Biochemist: The target is peptidase inhibitor I78 from Lysobacter: MAADAQTAATDTTTTGAADTTTTNSTVGGCNADAARSVVGQMASPDVIDQARLAAGAETARTLKPGQAVTMEFNGNRLNLDVDAGNTVTNVRCG

The starting antibody Fv is: VH: QVQLQESGPGLVKPSETLSLTCTVSGFSDSNLVVHWVRQAPGKGLEWLGVINLKGPTKYNTPFTSRLTISVDTSKNQFSLKLSSVTAADTAVYYCARGGVAYMDHWGQGTLVTVSS VL: EIVLTQSPDFQSVTPKEKVTITCRASQSVEDYLHWYQQKPDQSPKLLIKHATTLVSGIPSRFSGSGSGTDFTLTINSLEAEDAATYYCQQSESFPDTFGQGTKLEIK

This is the structural model for those sequences.
């Protein structure tokens, strides 16, 4: 068993200077801000996967306009909001 | 043309740390993703982890306490360190690149033997 | 973690025959399933990405099908050079996992 110093202790002393009030962008092991560069790109499988790794998420999914917004929270999942043309408009953890 | 080359000692003593580097040439920058995969003699492929140039990593579950994957962008080098090795860690170690999902370019692999 | 089970473990085949290899996932991986070929003493080579997409430069006798939990790699009209071990790999969720492999030999 690892007493891995990377768990809570690697929670981003880099964010220690930043406001600790966070939205869905940094929840669990998922950091949506790290994946923001995919906003504006088509949500191809490769783009979704790039965002997933960048956010540190285990899994990812796209959410279309008008889809159910009441969903189970999963701190290890990246959500990619997409428009009707399948272009990423936002990224958030949950 | 992208090439990957693994390097490191071929022999490591039990309980020590296995250290490997993967040098990637011809790489384009921000989308480069490198995976580490190993294969024990006569056995199948075992995914160890993945890293991109910005440093996010993911590790296979059994290795989270012993494995460190890192990158030095000034040298175009990716590194793997596996601590507290045993004979069960004897394998050919590969670095491979591609997308986050799949590995379309593999190094030749390097055999690491863990033995006294 | 997602376990991938391939069938068969081993198959002895005659050239020109159609060969199928299956991969079953312990839970849905959607189409995040990829196939590799590994010839003796060589590095693996990607054949199929995302269940069905043939990688550039791979002969068209190779094809992939399936989604969710059940996937098939097909070799239409086997060539002698196709003797190798074949692996499936999923990337729907970290950690990535490989199937145990299917070894094809020429009769």
């Amino acid at each position: 068993m690892a007493a891995d110093a990377q768990t809570a202790a690697t929670d981003t002393t880099t964010t220690g200077a930043a406001d600790t009030t966070t939205t869905n962008s940094t929840v669990g092991g998922c950091n949506a801000d790290a994946a923001r560069s995919v906003v504006g790109q088509m949500a191809s499988p490769d783009v979704i996967d790039q965002a997933r790794l960048a956010a540190g998420a285990e899994t990812a999914r796209t959410l279309k306009p008008g889809q159910a917004v009441t969903m189970e929270f999963n701190g290890n999942r990246l959500n990619l909001d997409v428009d009707a043309g399948n272009t990423v408009t936002n990224v958030r953890c949950g | 043309q992208v090439q990957l080359q693994e390097s490191g000692p071929g022999l490591v003593k039990p309980s020590e740390t296995l250290s490997l580097t993967c040098t990637v040439s011809g790489f384009s920058d921000s989308n480069l993703v490198v995976h580490w995969v190993r294969q024990a003699p006569g056995k199948g492929l075992e995914w160890l982890g993945v890293i991109n140039l910005k440093g996010p990593t993911k590790y296979n579950t059994p290795f989270t306490s012993r494995l460190t994957i890192s990158v030095d962008t000034s040298k175009n080098q990716f590194s793997l360190k596996l601590s507290s090795v045993t004979a069960a860690d004897t394998a050919v170690y590969y670095c491979a690149r591609g997308g986050v999902a799949y590995m379309d370019h593999w190094g030749q692999g390097t055999l690491v033997t863990v033995s006294s | 973690e997602i376990v991938l089970t391939q069938s068969p473990d081993f198959q002895s085949v005659t050239p020109k025959e159609k060969v199928t290899i299956t991969c079953r996932a312990s839970q849905s991986v959607e189409d995040y399933l990829h196939w590799y070929q590994q010839k003796p003493d060589q590095s693996p080579k990607l054949l199929i990405k995302h269940a069905t997409t043939l990688v550039s430069g791979i002969p068209s006798r190779f094809s992939g099908s399936g989604s969710g939990t059940d996937f098939t790699l097909t070799i239409n009209s086997l060539e002698a050079e196709d003797a190798a071990t074949y692996y499936c790999q999923q990337s729907e969720s970290f950690p990535d996992t490989f199937g145990q492999g299917t070894k094809l030999e020429i009769k």

Structural biologist: All the structures and binding effects here come from computation, not measurement.

Biochemist: Numbering sequentially along the heavy chain (HC) and light chain (LC), does HC Y102K give the target a stronger partner than the starting design?

Structural biologist: No, a far weaker one is predicted. HC Y102 packs against target D46 and hydrogen-bonds to it. Lysine might seem a natural match for aspartate, but this candidate has no reliable bound structure, which suggests that a positive charge cannot replace the ring and its hydroxyl. The start remains the working design.

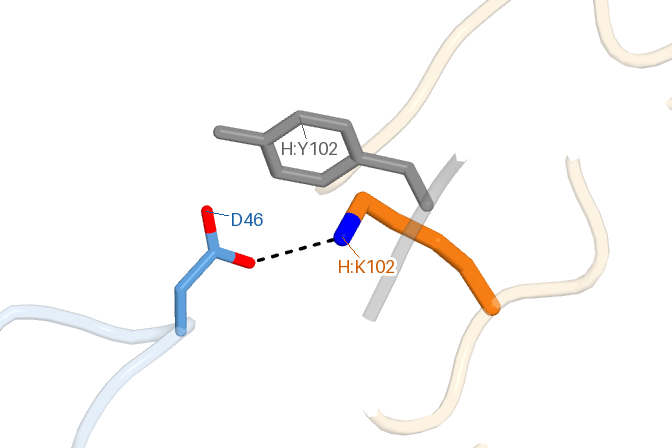
HC Y102K beside target D46, with the old side chain gray, the new one orange and the target's residues blue. Here and below, any dashes link polar atoms that lie close in one sampled model; a bond that most other predictions lack is treated as absent in the text.

Biochemist: Which way does HC A101S/LC E92F shift affinity?

Structural biologist: Upward; predicted affinity rises sharply. HC A101 only grazes target D49, whereas serine hydrogen-bonds to target D49 and R52 and adds a backbone bond to that aspartate. LC F92 packs against target T59, replacing the glutamate's hydrogen bonds to it. Nearby, the binder gains packing with target D46, G56 and A57 and loses some with L53. Either mutation could drive the gain, and both enter the working design.

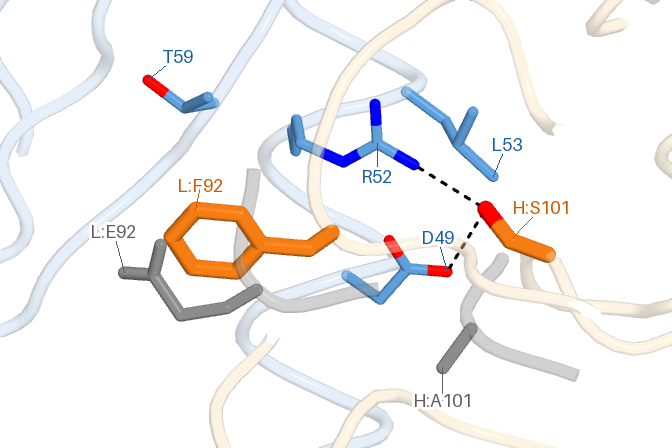
HC A101S/LC E92F with target D49, R52, L53 and T59.

Biochemist: Is the LC S91K candidate worse at binding than the working design?

Structural biologist: Yes, it is predicted to be far worse. LC S91 hydrogen-bonds to target R52 through its backbone, and with lysine the Fv cannot be placed with confidence. A long, positive side chain may crowd this spot or repel the arginine. Serine stays.

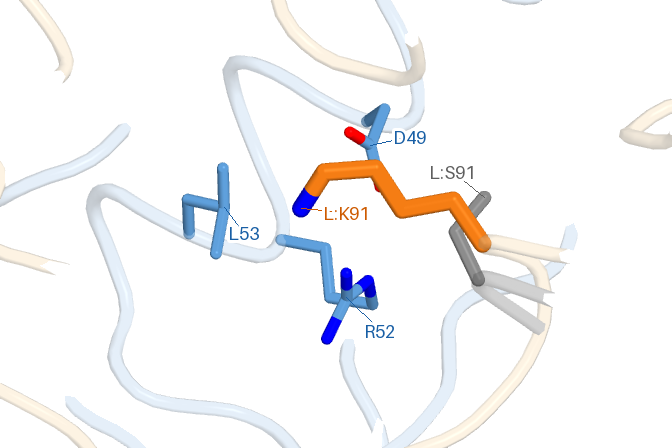
LC S91K with target D49, R52 and L53.

Biochemist: Is HC V33I/S101A a stronger or weaker binder than the working design?

Structural biologist: Much weaker, as modelled. HC I33 packs against target L53 as valine does. HC A101 rests against target D49, as LC Y32 now does too, but the serine's hydrogen bonds to target D49 and R52 are gone. That loss is a plausible cause, though the isoleucine could contribute. Neither mutation is kept.

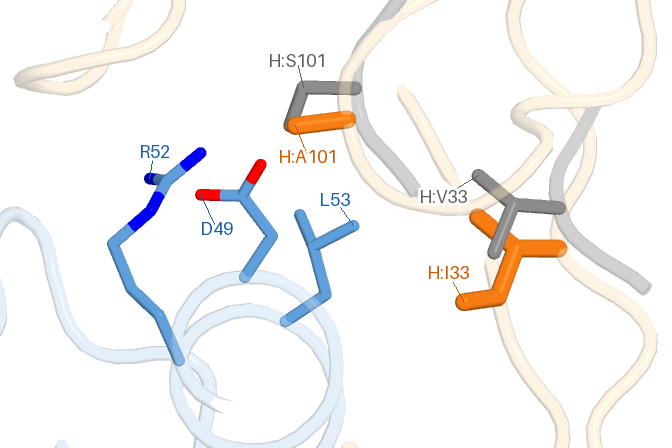
HC V33I/S101A with target D49, R52 and L53.

Biochemist: Could you check whether HC K58F makes a stronger partner?

Structural biologist: It makes a weaker one in the prediction. HC K58 lies against target G56 and hydrogen-bonds to its backbone. Phenylalanine keeps the packing and reaches target A8, but its ring cannot make that bond. The Fv also shifts, so HC S101 loses its bond to target R52 and LC F94 its contact with target A57. A polar tip seems useful beside this loop, and lysine stays.

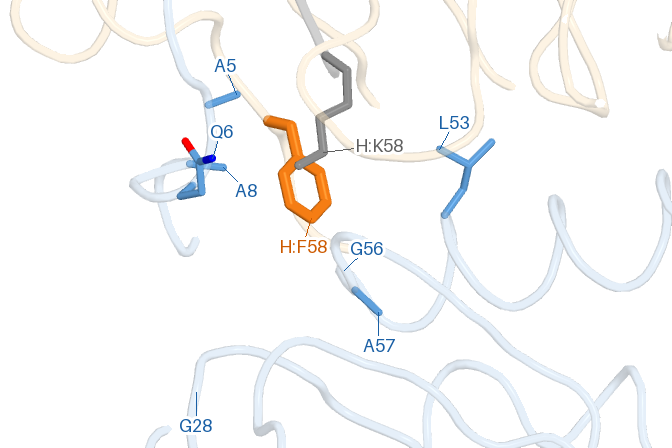
HC K58F with target residues including A8, L53, G56 and A57.

Biochemist: Predict the direction in which LC S91E moves affinity.

Structural biologist: Downward; a large drop is expected. No dependable binding arrangement emerges, so the backbone bond from LC S91 to target R52 has no clear counterpart. Glutamate could in principle pair with arginine, yet both charges fare badly here. I infer that limited room matters more than charge. The working design keeps serine.

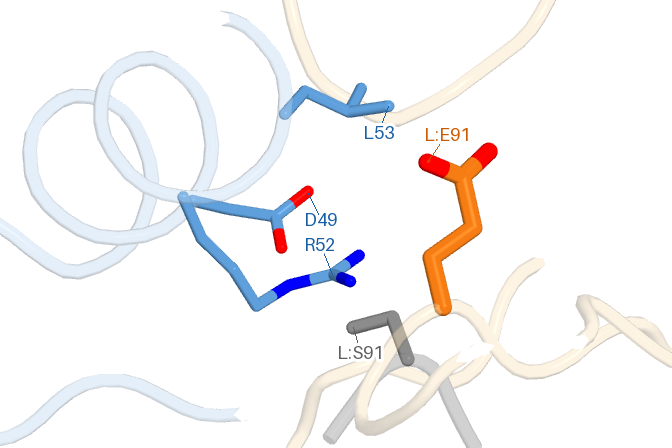
LC S91E with target D49, R52 and L53.

Biochemist: Does HC G99S bind worse than the working design?

Structural biologist: No, it is predicted to bind better. The glycine has no consistent contact with the target, while serine brushes target D46 and D49. The Fv settles differently: HC V50 gains packing with target L53, and HC P56 moves from target G56 to L53 and A54. Meanwhile HC V33 leaves target L53, and HC V100 leaves target D46. Serine is less flexible than glycine, so it may help by shaping CDR-H3 more than through its own faint contacts. It is carried forward.

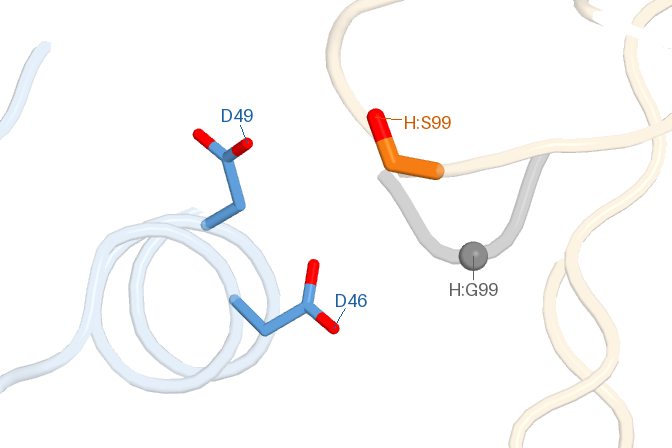
HC G99S with target D46 and D49, the old binder superimposed on the new pose.

Biochemist: Is HC N52M/P56V stronger or weaker?

Structural biologist: Far weaker, by the computation. In the working design, HC N52 packs against target L53, and HC P56 against target L53 and A54. Hydrophobic replacements sound suitable for that patch of helix, but they yield no trustworthy complex. Methionine's length or valine's branching may fit poorly in CDR-H2; the pair doesn't tell us which. Both are dropped.

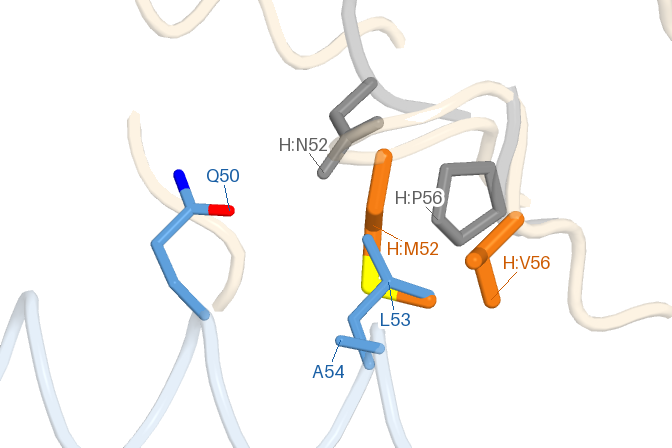
HC N52M/P56V overlaid on the earlier design's pose, with target Q50, L53 and A54.

Biochemist: Would HC V33I/N52S give the target a stronger partner?

Structural biologist: No, an equivalent one is predicted. HC V33 has no steady contact now, and isoleucine just reaches target L53. Shortening HC N52 to serine reduces its packing with that leucine to a light touch, the Fv shifts, and HC V50 loses its contact there. The contacts don't explain why these losses cost so little. The working design is unchanged.

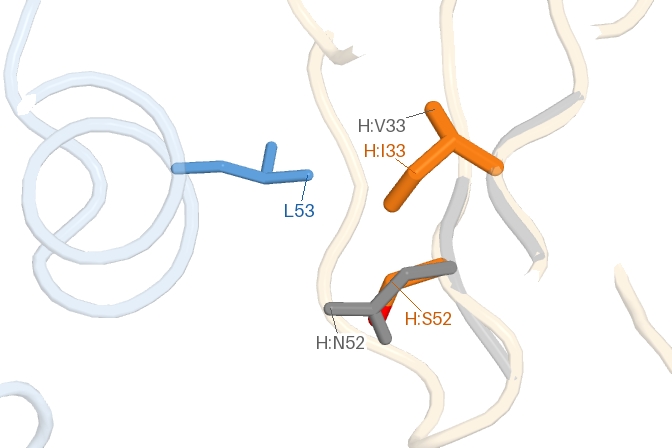
HC V33I/N52S with target L53, the old binder superimposed on the new pose.

Biochemist: Where does HC N31Y/LC F94Y take affinity?

Structural biologist: Downward; computed affinity falls steeply. HC N31 only skims target Q50, but LC F94 packs against target R52, L53 and E58 and makes a backbone-to-backbone hydrogen bond with that glutamate. With both tyrosines, the binding geometry is uncertain. An extra hydroxyl may not fit around LC 94, although the added bulk at HC 31 could also be responsible. Neither goes forward.

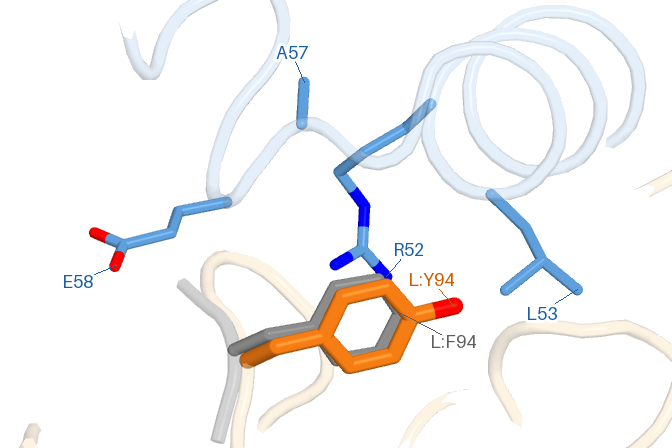
LC F94Y with target R52, L53, A57 and E58.

Biochemist: Is HC S101K/LC F94D worse at binding than the working design?

Structural biologist: Yes, much worse in the prediction, with no convincing bound structure. The candidate replaces the serine that hydrogen-bonds to target D49 and the ring that lies across target R52, L53 and E58. Lysine may be too long, and aspartate would put a negative charge near target E58. Either could be enough, and both are set aside.

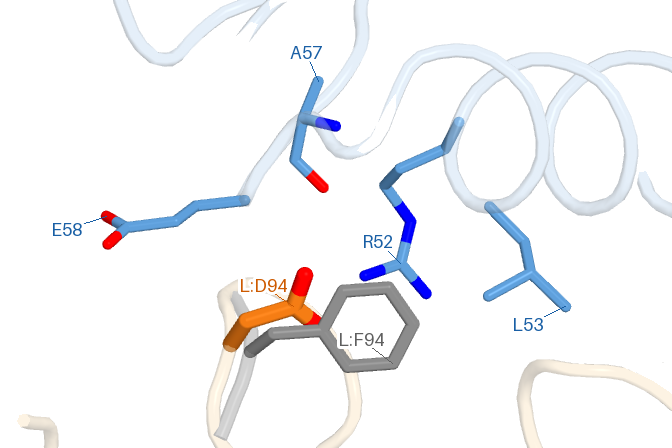
LC F94D overlaid on the earlier design's pose, with target R52, L53, A57 and E58.

Biochemist: Does HC P56A/LC Y32R make a stronger or weaker binder?

Structural biologist: Stronger, as predicted. HC A56 keeps the proline's packing with target L53 but not with A54. LC Y32 lightly touches target D49, while arginine makes no persistent contact. So the contacts don't account for the gain. Alanine might relax CDR-H2, or arginine might attract the acidic target helix from a distance, but neither effect is isolated. Both mutations join the working design.

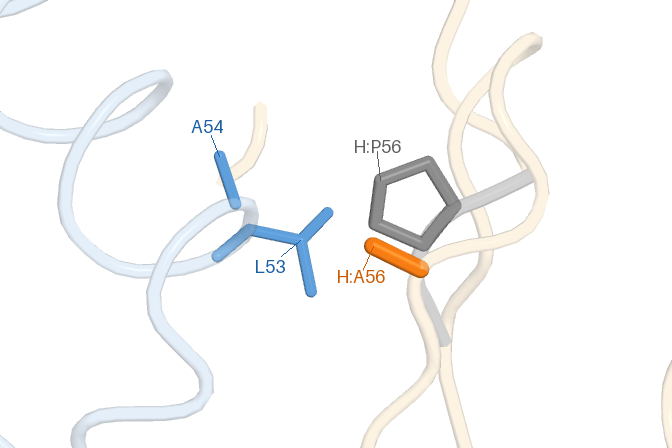
HC P56A with target L53 and A54.

Biochemist: Can you check whether HC V50M gives the target a stronger partner?

Structural biologist: It gives a far weaker one, as modelled. Both side chains pack against target L53. With methionine, however, HC A56 loses its packing with that leucine, and HC K58 its packing with target L53 and G56. A hydrogen bond gained between HC N31 and target Q50 apparently does not compensate. The longer side chain probably keeps its neighbours from closing around the leucine. Valine stays.

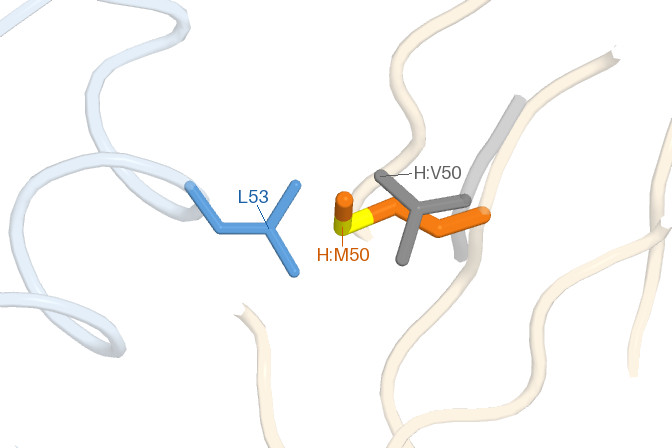
HC V50M with target L53.

Biochemist: In which direction does HC S99N shift affinity?

Structural biologist: Neither; predicted affinity is about unchanged. Serine brushes target D46 and D49, while asparagine brushes only D46 as the Fv shifts. That fits the idea that this position influences loop shape more than it grips the target. The working design retains serine.

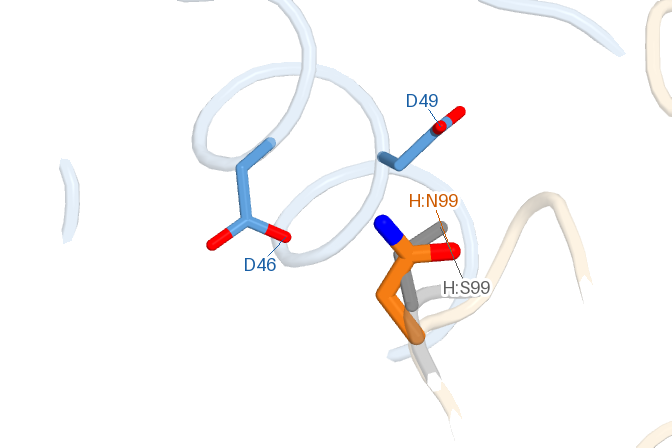
HC S99N with target D46 and D49.

Biochemist: Is HC N31Q/S101K a worse binder than the working design?

Structural biologist: Yes, it is expected to be far worse. HC Q31 skims target Q50 just as asparagine does. HC K101 replaces the serine's hydrogen bond to target D49 with packing and a salt bridge, but HC K58 loses its packing with target L53 and G56. Fitting lysine in may cost more than the salt bridge returns, though the glutamine's share is unknown. Neither is kept.

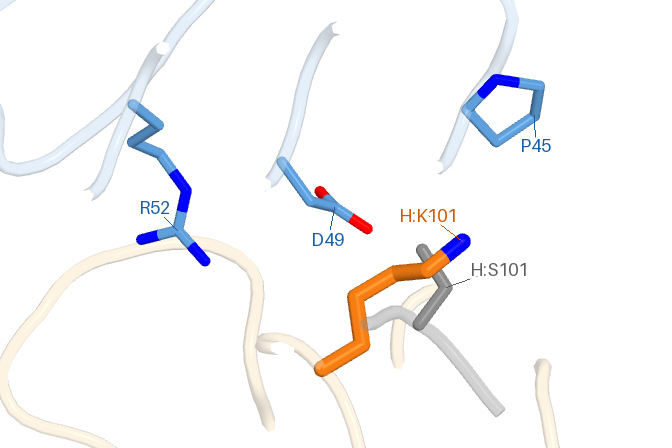
HC S101K with target P45, D49 and R52.

Biochemist: Which design ranks best overall?

Structural biologist: The one carrying HC P56A/G99S/A101S and LC Y32R/E92F. It is predicted to bind far better than the start, with a confidently modelled interface.

Its sequence is: VH: QVQLQESGPGLVKPSETLSLTCTVSGFSDSNLVVHWVRQAPGKGLEWLGVINLKGATKYNTPFTSRLTISVDTSKNQFSLKLSSVTAADTAVYYCARGSVSYMDHWGQGTLVTVSS VL: EIVLTQSPDFQSVTPKEKVTITCRASQSVEDRLHWYQQKPDQSPKLLIKHATTLVSGIPSRFSGSGSGTDFTLTINSLEAEDAATYYCQQSFSFPDTFGQGTKLEIK

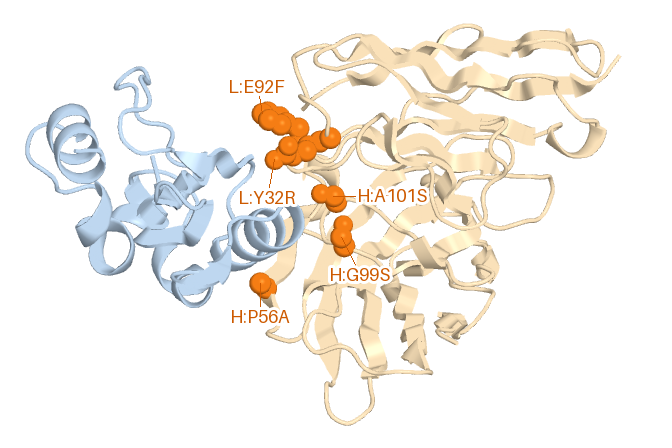
The whole final complex, with the target pale blue, the binder pale orange and side chains that differ from the start as orange spheres.

Biochemist: What does this target want from a binder?

Structural biologist: The predictions favor a close fit around the target helix bearing D49, R52 and L53, and along the stretch from G56 to T59. Target L53 is the hub, surrounded by HC V50, N52, A56, K58 and V100 and by LC F94. Compact side chains seem to suit HC 50, 52 and 56, while HC 58 does better with lysine, which can hydrogen-bond to the backbone of target G56, than with phenylalanine.

They also favor serine at HC 101, bonding to target D49, and at LC 91, whose backbone meets target R52. Serine or asparagine suits HC 99. Phenylalanine at LC 94 covers target R52, L53 and E58, and another at LC 92 lies against target T59, although LC F92, like HC A56 and LC R32, is supported only as part of a pair.

They argue against long charged residues at LC 91, methionine at HC 50 and lysine at HC 102. Paired mutations also cast doubt on lysine at HC 101 and on more polar replacements for LC F94. Near this target's charged residues, fit appears to count for more than simply supplying the opposite charge.